Biochemist: The target is a DUF2147 domain-containing protein from Pseudomonadota.

Target sequence: MRFVPFALLVIASHAAAREPLPTGVWQTFDDDTHAPKALVEITEHADVLSGRIVKLFQAPGEKPNPLCMPCAGARHAQPVLGMTILWNFRRDGAAWDGGEVLDPESGDVYRATLHLRDGGKTLDVHGYVGIPLLGRSQIWTRVAD

Starting minibinder: NEDLSPEEYAGDPAAYRRVKLRNRVKNRLRDFLRDLGIFLDFLAAGERGDPEAALTPEQEREARAQLRFNLRELRKAMRAYAAVQ

Co-folded model of the target and the binder:
């Protein structure tokens, strides 16, 4: 006697998870060394994405628990660990747009766009000052959903 | 020269910083030249009379702002690298 009916019931639960989202945990890399730099958790609330640093990788000669001394306003002299470094991203077609990204090393804030790549395994974080055609990208890798 | 292992330099943070800053100069130069090239391509297309390729006056102002920022970052990186020699 053969058992065949179980396979069909499992397949039916698959239909809801079609599109990857930028939410989850992402590993960032130092632009100059390509060494792991941080883990950033991106979350969504009311269709708006934000991201905070949940882990820092320490490089040679770096002090533990750095503060954002060059940050403006309320972020000045606050711990980099736990800091919200991207905010106000909303879905715009295939991208997430309208948001900004902070570099805690310089305190600079950039306008930015986010694009999922490689089936949602990588995130292109494109920062610009002027127009989005220019500027530069970082590629982050997904660690967790 | 692109990838640095923090573990390889754990006993020599000054060497790690020197190589990191050298790579930063290279990266800022690349960023500036790439954006400059894109900007010049738009200007050339506009001179050929392609209205769909021409930048608006606002877009041109914003592109020039990006180029100035990239140049300031390159110069800052060069000063930082020189200071650790």
């Amino acid at each position: 006697m053969r058992f065949v009916p179980f396979a069909l019931l499992v397949i039916a639960s698959h239909a809801a998870a079609r599109e990857p989202l930028p939410t989850g945990v992402w590993q960032t890399f130092d632009d100059d060394t390509h060494a792991p730099k941080a883990l950033v958790e991106i979350t969504e609330h009311a269709d708006v994405l934000s991201g905070r640093i949940v882990k820092l990788f320490q490089a040679p000669g770096e002090k533990p628990n750095p503060l954002c001394m060059p940050c403006a306003g309320a972020r000045h002299a606050q711990p980099v660990l736990g800091m919200t470094i991207l905010w106000n991203f909303r879905r715009d077609g295939a991208a997430w747009d309208g948001g900004e990204v902070l570099d805690p090393e310089s305190g600079d804030v950039y306008r930015a766009t986010l694009h999922l790549r490689d089936g949602g395994k990588t995130l292109d974080v494109h920062g610009y000052v002027g127009i989005p055609l220019l500027g530069r990208s970082q590629i982050w890798t997904r660690v967790a959903d | 020269n692109e990838d640095l292992s923090p573990e390889e330099y754990a006993g020599d943070p000054a060497a790690y910083r020197r190589v990191k800053l050298r790579n930063r100069v290279k990266n800022r130069l690349r960023d500036f030249l790439r954006d400059l090239g894109i900007f010049l391509d738009f200007l050339a297309a506009g001179e050929r009379g392609d209205p769909e390729a021409a930048l608006t006056p606002e877009q041109e102002r914003e592109a020039r702002a990006q180029l100035r920022f990239n140049l300031r970052e390159l110069r800052k990186a060069m000063r930082a690298y020189a200071a650790v020699q």

All structures and outcomes here are computed predictions, and none has been measured.

What happens when binder tyrosine 9 goes to phenylalanine and tyrosine 16 to asparagine?

Structural biologist: Tyr9 grazes target Pro60, while Tyr16 rests against Ala59 and Pro60. Predicted binding is reduced. Neither new residue holds a contact, and binder Leu4 and Pro6 lose theirs. Asparagine probably cannot cover that nonpolar patch as a ring does.

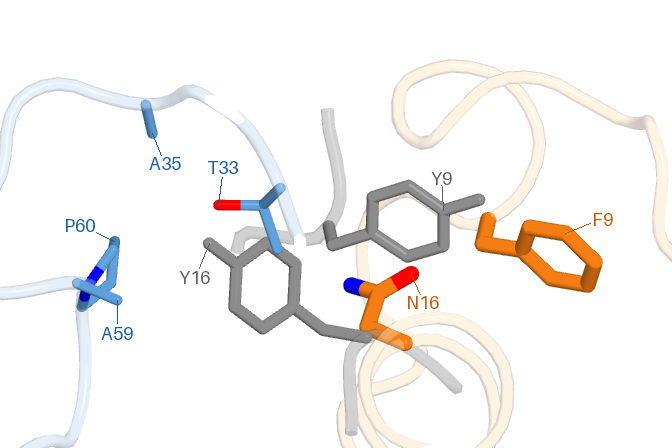
Tyrosine 16 to asparagine and tyrosine 9 to phenylalanine near target Ala59 and Pro60, with old side chains gray, new ones orange and target residues blue. These views use one predicted model apiece and draw its polar contacts as dashes; the description keeps to bonds found in a majority of the models.

Biochemist: What about tyrosine 16 to isoleucine, with arginine 34 to lysine?

Structural biologist: Besides Tyr16's packing, this involves Arg34's hydrogen bond to the target's Gly135 backbone. The variant is a poorer predicted binder. Lysine keeps that bond, but Ile16 has no stable contact, suggesting that hydrophobicity without reach is insufficient.

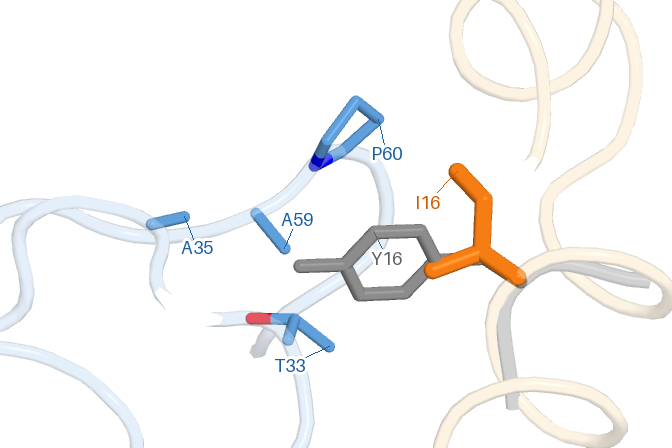
Tyrosine 16 to isoleucine, with target Ala59 and Pro60.

Biochemist: And aspartate 3 to asparagine, with phenylalanine 69 to lysine?

Structural biologist: Asp3 hydrogen-bonds to target His34, and Phe69 lies against Tyr110 and Val129. Predicted binding is unchanged. Asn3 touches His34 without the bond, while Lys69 keeps the packing and adds a salt bridge to target Asp108. Gains and losses may cancel.

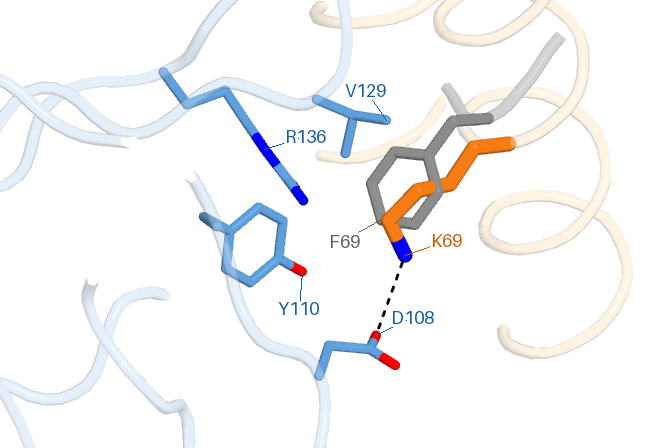
Phenylalanine 69 to lysine, with target Asp108, Tyr110 and Val129.

Biochemist: How does tyrosine 16 to phenylalanine fare alongside aspartate 31 to arginine?

Structural biologist: Tyr16 covers target Ala59 and Pro60, and binder Asp31 touches target Arg136. The pair is predicted to be neutral. Phe16 preserves the packing, so the hydroxyl looks dispensable. Arg31 forms a salt bridge with the target's own Asp31, perhaps offset by repulsion from Arg136.

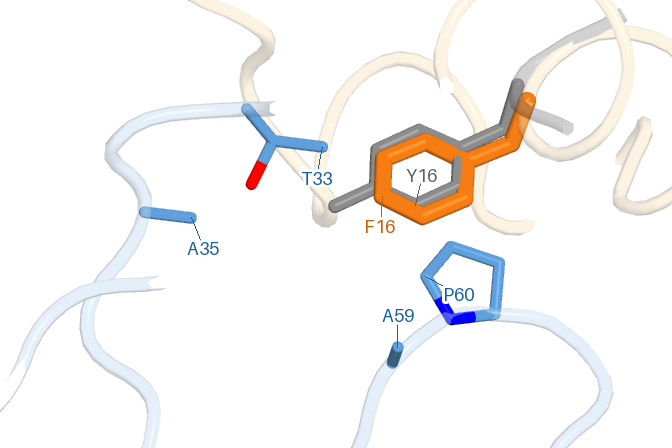
Tyrosine 16 to phenylalanine, with target Ala59 and Pro60.

Biochemist: Suppose arginine 28 goes to leucine and aspartate 31 to serine?

Structural biologist: Both sit by target Arg136, Arg28 as a like charge. Predicted affinity stays about level. Ser31 hydrogen-bonds to Arg136, and Leu28 has no lasting contact. Any relief from repulsion may be balanced by two lost bonds to the target's Gly135 backbone.

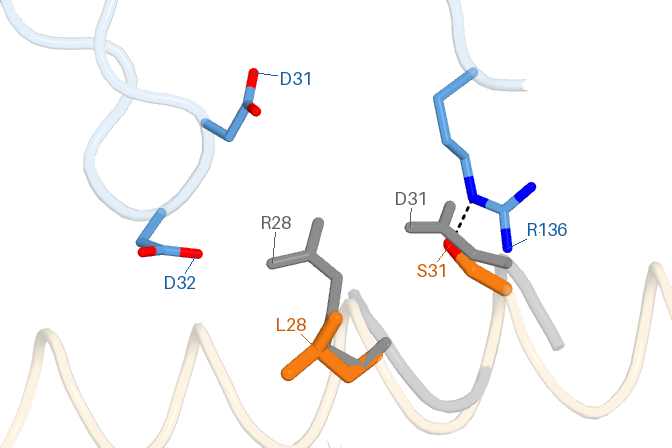
Aspartate 31 to serine and arginine 28 to leucine, with target Asp31, Asp32 and Arg136.

Biochemist: What of aspartate 35 to isoleucine, with glutamate 62 to tyrosine?

Structural biologist: Asp35 touches target Leu134 and bonds to the Gly135 backbone, while binder Glu62 meets Gly130 and Ile131. Predicted binding is essentially unchanged. Both replacements retain the packing. Position 35 and binder Gln66 lose backbone bonds, but binder Arg34 gains others, possibly compensating.

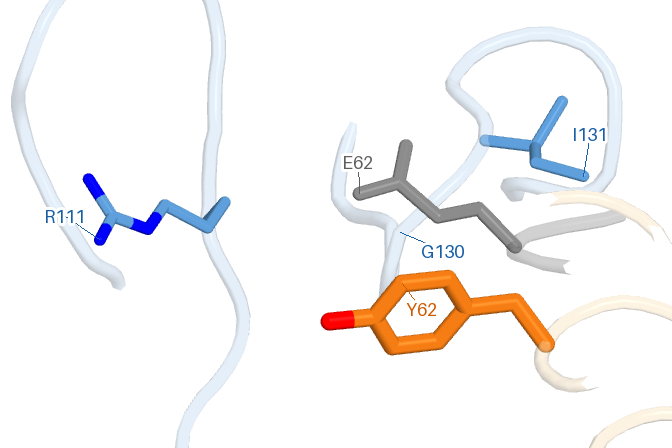
Glutamate 62 to tyrosine, with target Gly130 and Ile131.

Biochemist: And aspartate 41 to glutamate, with glutamate 73 to glutamine?

Structural biologist: Asp41, in the first helix, has no stable target contact. Glu73, in the second, sits near target Asp108, another negative charge. Predicted binding is improved, and this becomes the running best. Glu41 also stays clear, and Gln73 only brushes Asp108. Relief of repulsion is plausible, though glutamate's greater helix propensity at 41 could contribute.

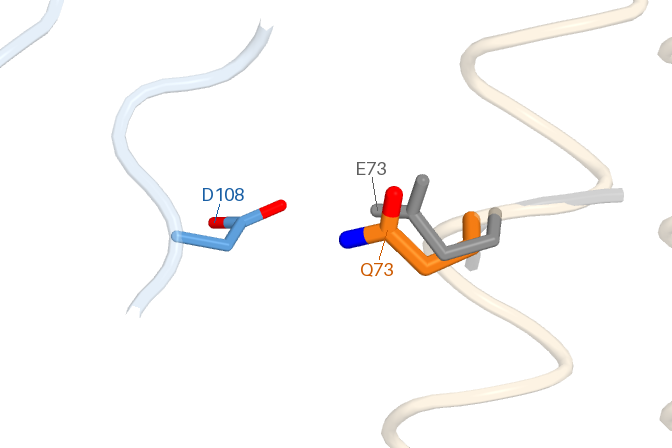
Glutamate 73 to glutamine, with target Asp108.

Biochemist: On that background, what do leucine 4 to arginine and aspartate 35 to asparagine do?

Structural biologist: Leu4, in the opening loop, packs against target Thr33 and shares a backbone hydrogen bond with it. Asp35 still meets Leu134 and Gly135. The predicted effect is neutral. Arg4 lets go, while Asn35 keeps its packing and bonds to the Leu134 backbone instead. One replacement could be masking the other.

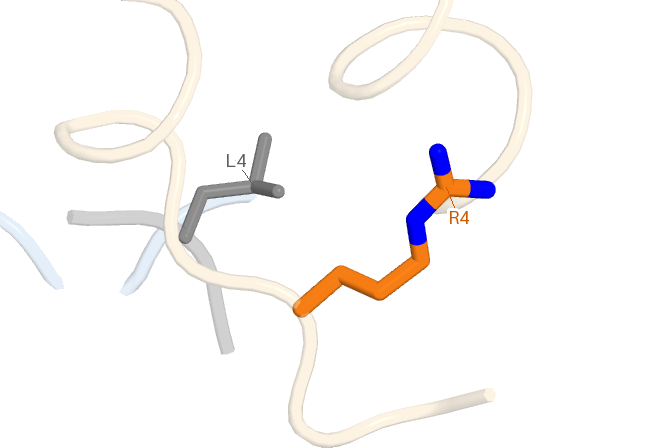
Leucine 4 to arginine, with the old binder overlaid on the new pose and no target residue near enough to draw.

Biochemist: What about leucine 4 to methionine, with glutamate 62 to valine?

Structural biologist: Leu4 holds target Thr33, and binder Glu62 now touches only Gly130. Predicted affinity decreases. Both new residues keep those contacts, so the cause is unclear, although binder Arg28 loses a salt bridge to target Asp32, and binder Asp35 its bond to Gly135.

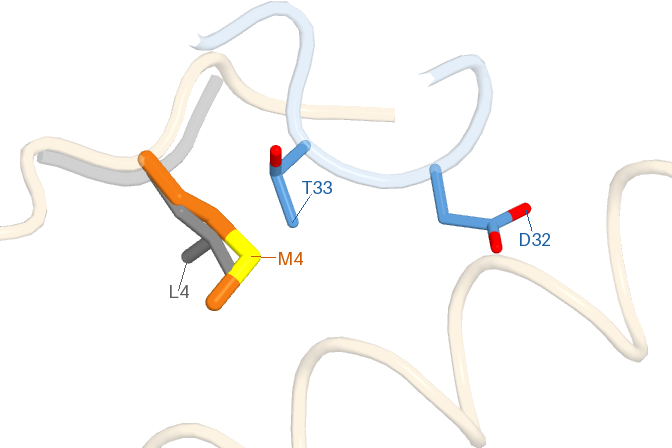
Leucine 4 to methionine, with target Asp32 and Thr33.

Biochemist: And valine 19 to isoleucine, with aspartate 35 to asparagine?

Structural biologist: Val19, in the first helix, makes no steady contact, while Asp35 engages target Leu134 and Gly135. This is a better predicted binder and becomes the running best, carrying Glu41 and Gln73 along. Asn35 again bonds to the Leu134 backbone, and Ile19 stays off the target. An uncharged amide may suit this hydrophobic loop, or isoleucine may steady the binder. Neither is isolated.

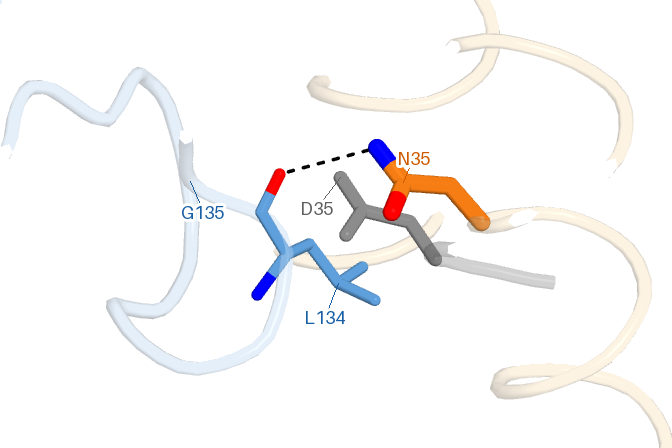
Aspartate 35 to asparagine, with target Leu134 and Gly135.

Biochemist: How about phenylalanine 42 to histidine, with leucine 74 to phenylalanine?

Structural biologist: Phe42 leans on target Leu133, and Leu74 has no stable partner on the target. Predicted binding is unchanged. His42 still reaches Leu133 and Phe74 adds no contact, so a smaller, more polar ring seems adequate at 42.

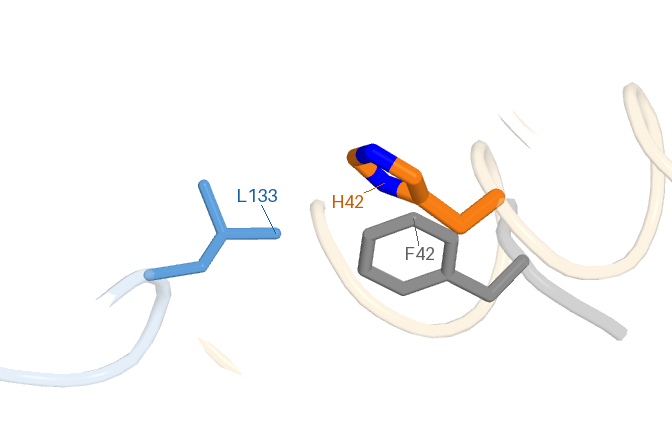
Phenylalanine 42 to histidine, with target Leu133.

Biochemist: What if proline 13 and phenylalanine 69 both go to leucine?

Structural biologist: Pro13 touches target Pro60, and Phe69 now spans Asp108, Tyr110 and Val129. The predicted effect is negative. Leu13 reaches Pro60 and Gly61, but Leu69 only skims Tyr110 and Val129. Leucine may lack the reach of phenylalanine or lysine, and losing proline may also unsettle the first helix.

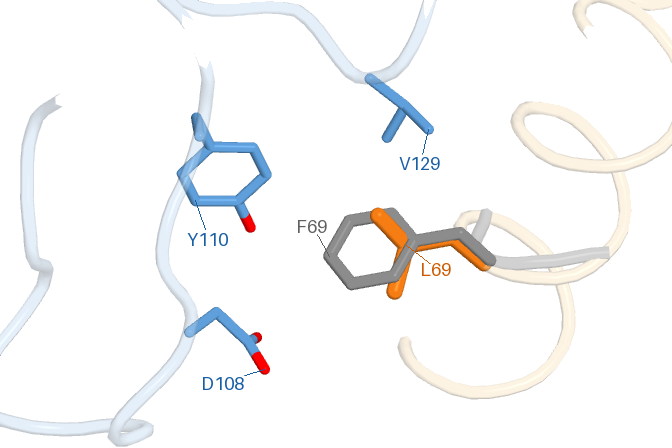
Phenylalanine 69 to leucine, with target Asp108, Tyr110 and Val129.

Biochemist: And proline 13 to leucine, with glutamine 66 to isoleucine?

Structural biologist: Pro13 meets target Pro60. Gln66 packs against Val129 and Leu134, and hydrogen-bonds to the backbone of both and of Gly130. Predicted affinity decreases sharply. Leu13 shifts to target Glu62. Ile66 packs broadly along the loop but cannot make those bonds, probably leaving backbone groups unsatisfied.

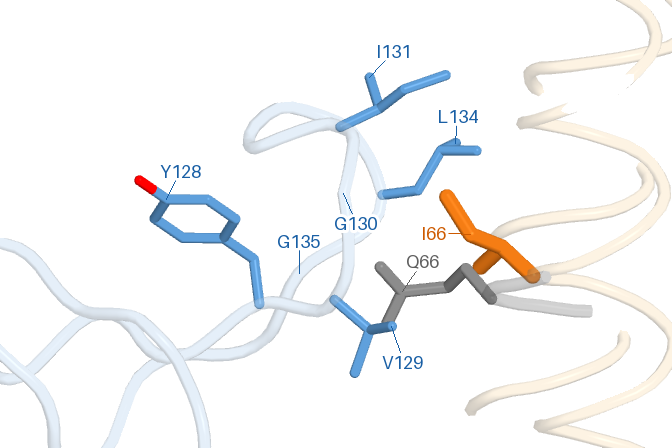
Glutamine 66 to isoleucine, with the target's Tyr128 to Ile131, Leu134 and Gly135.

Biochemist: What about phenylalanine 42 to tryptophan, with glutamine 66 to leucine?

Structural biologist: Phe42 touches target Leu133, and Gln66 supplies those backbone bonds. The combination is predicted to be deleterious. Trp42 extends to Ile131 and Leu134, while Leu66 keeps only its packing with Leu134. The extra hydrophobic contact apparently cannot replace the amide's bonds.

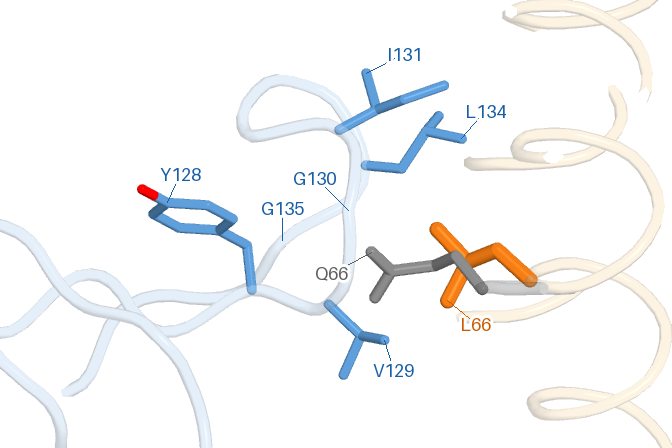
Glutamine 66 to leucine, with target Val129, Gly130 and Leu134.

Biochemist: And leucine 4 to glycine, with alanine 10 to asparagine?

Structural biologist: Leu4 holds target Thr33, and Ala10 grazes Pro60. Predicted binding is reduced. Gly4 scarcely meets Thr33, Asn10 has no steady contact, and binder Asp3 releases target His34. Glycine may make the opening loop too flexible.

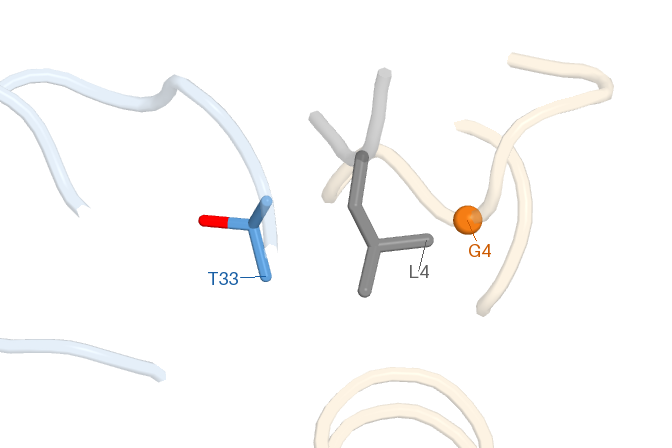
Leucine 4 to glycine, with target Thr33.

Biochemist: What comes of tyrosine 16 to tryptophan, with glutamine 66 to methionine?

Structural biologist: Tyr16 covers target Ala59 and Pro60, and Gln66 bonds to the loop around Gly130. The predicted effect is negative. Trp16 keeps its packing and adds Thr33, while Met66 packs without hydrogen bonds. The missing amide is again the likely cause, though never isolated.

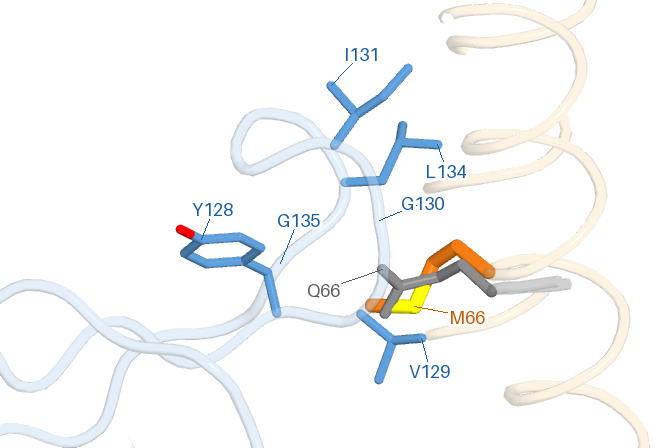
Glutamine 66 to methionine, with target Val129, Gly130 and Leu134.

Biochemist: Which design is best overall?

Structural biologist: The one carrying Ile19, Asn35, Glu41 and Gln73. It is a far better predicted binder than the start, with a confidently modelled interface.

Its sequence: NEDLSPEEYAGDPAAYRRIKLRNRVKNRLRDFLRNLGIFLEFLAAGERGDPEAALTPEQEREARAQLRFNLRQLRKAMRAYAAVQ

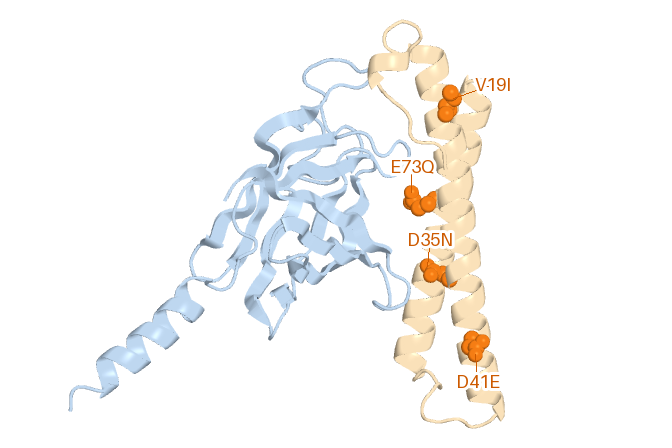
The whole final complex, with the target pale blue, the binder pale orange and side chains differing from the start as orange spheres.

Biochemist: So what does this target want?

Structural biologist: The predictions favor glutamine at binder position 66, bonding to the target's loop backbone, with Asn35, Ile38 and a ring at 42 against target Leu133 and Leu134. They favor tyrosine or phenylalanine at 16 over target Ala59 and Pro60, and phenylalanine or lysine at 69 against Tyr110 and Val129. Beside target Asp108, neutral Gln73 appears preferable to an acid and forms a hydrogen bond in the final model.

Binder Lys20, Arg24 and Arg28 pair with the acidic patch of target Asp30, Asp32 and Glu105, supported by hydrogen bonds from binder Asn23 and Asn27, though only Arg28 among these is varied.

The predictions argue against hydrophobic replacements at 66, nonaromatic ones at 16, leucine at 13 or 69, and glycine at 4. Since every variant pairs two replacements, each preference remains an inference.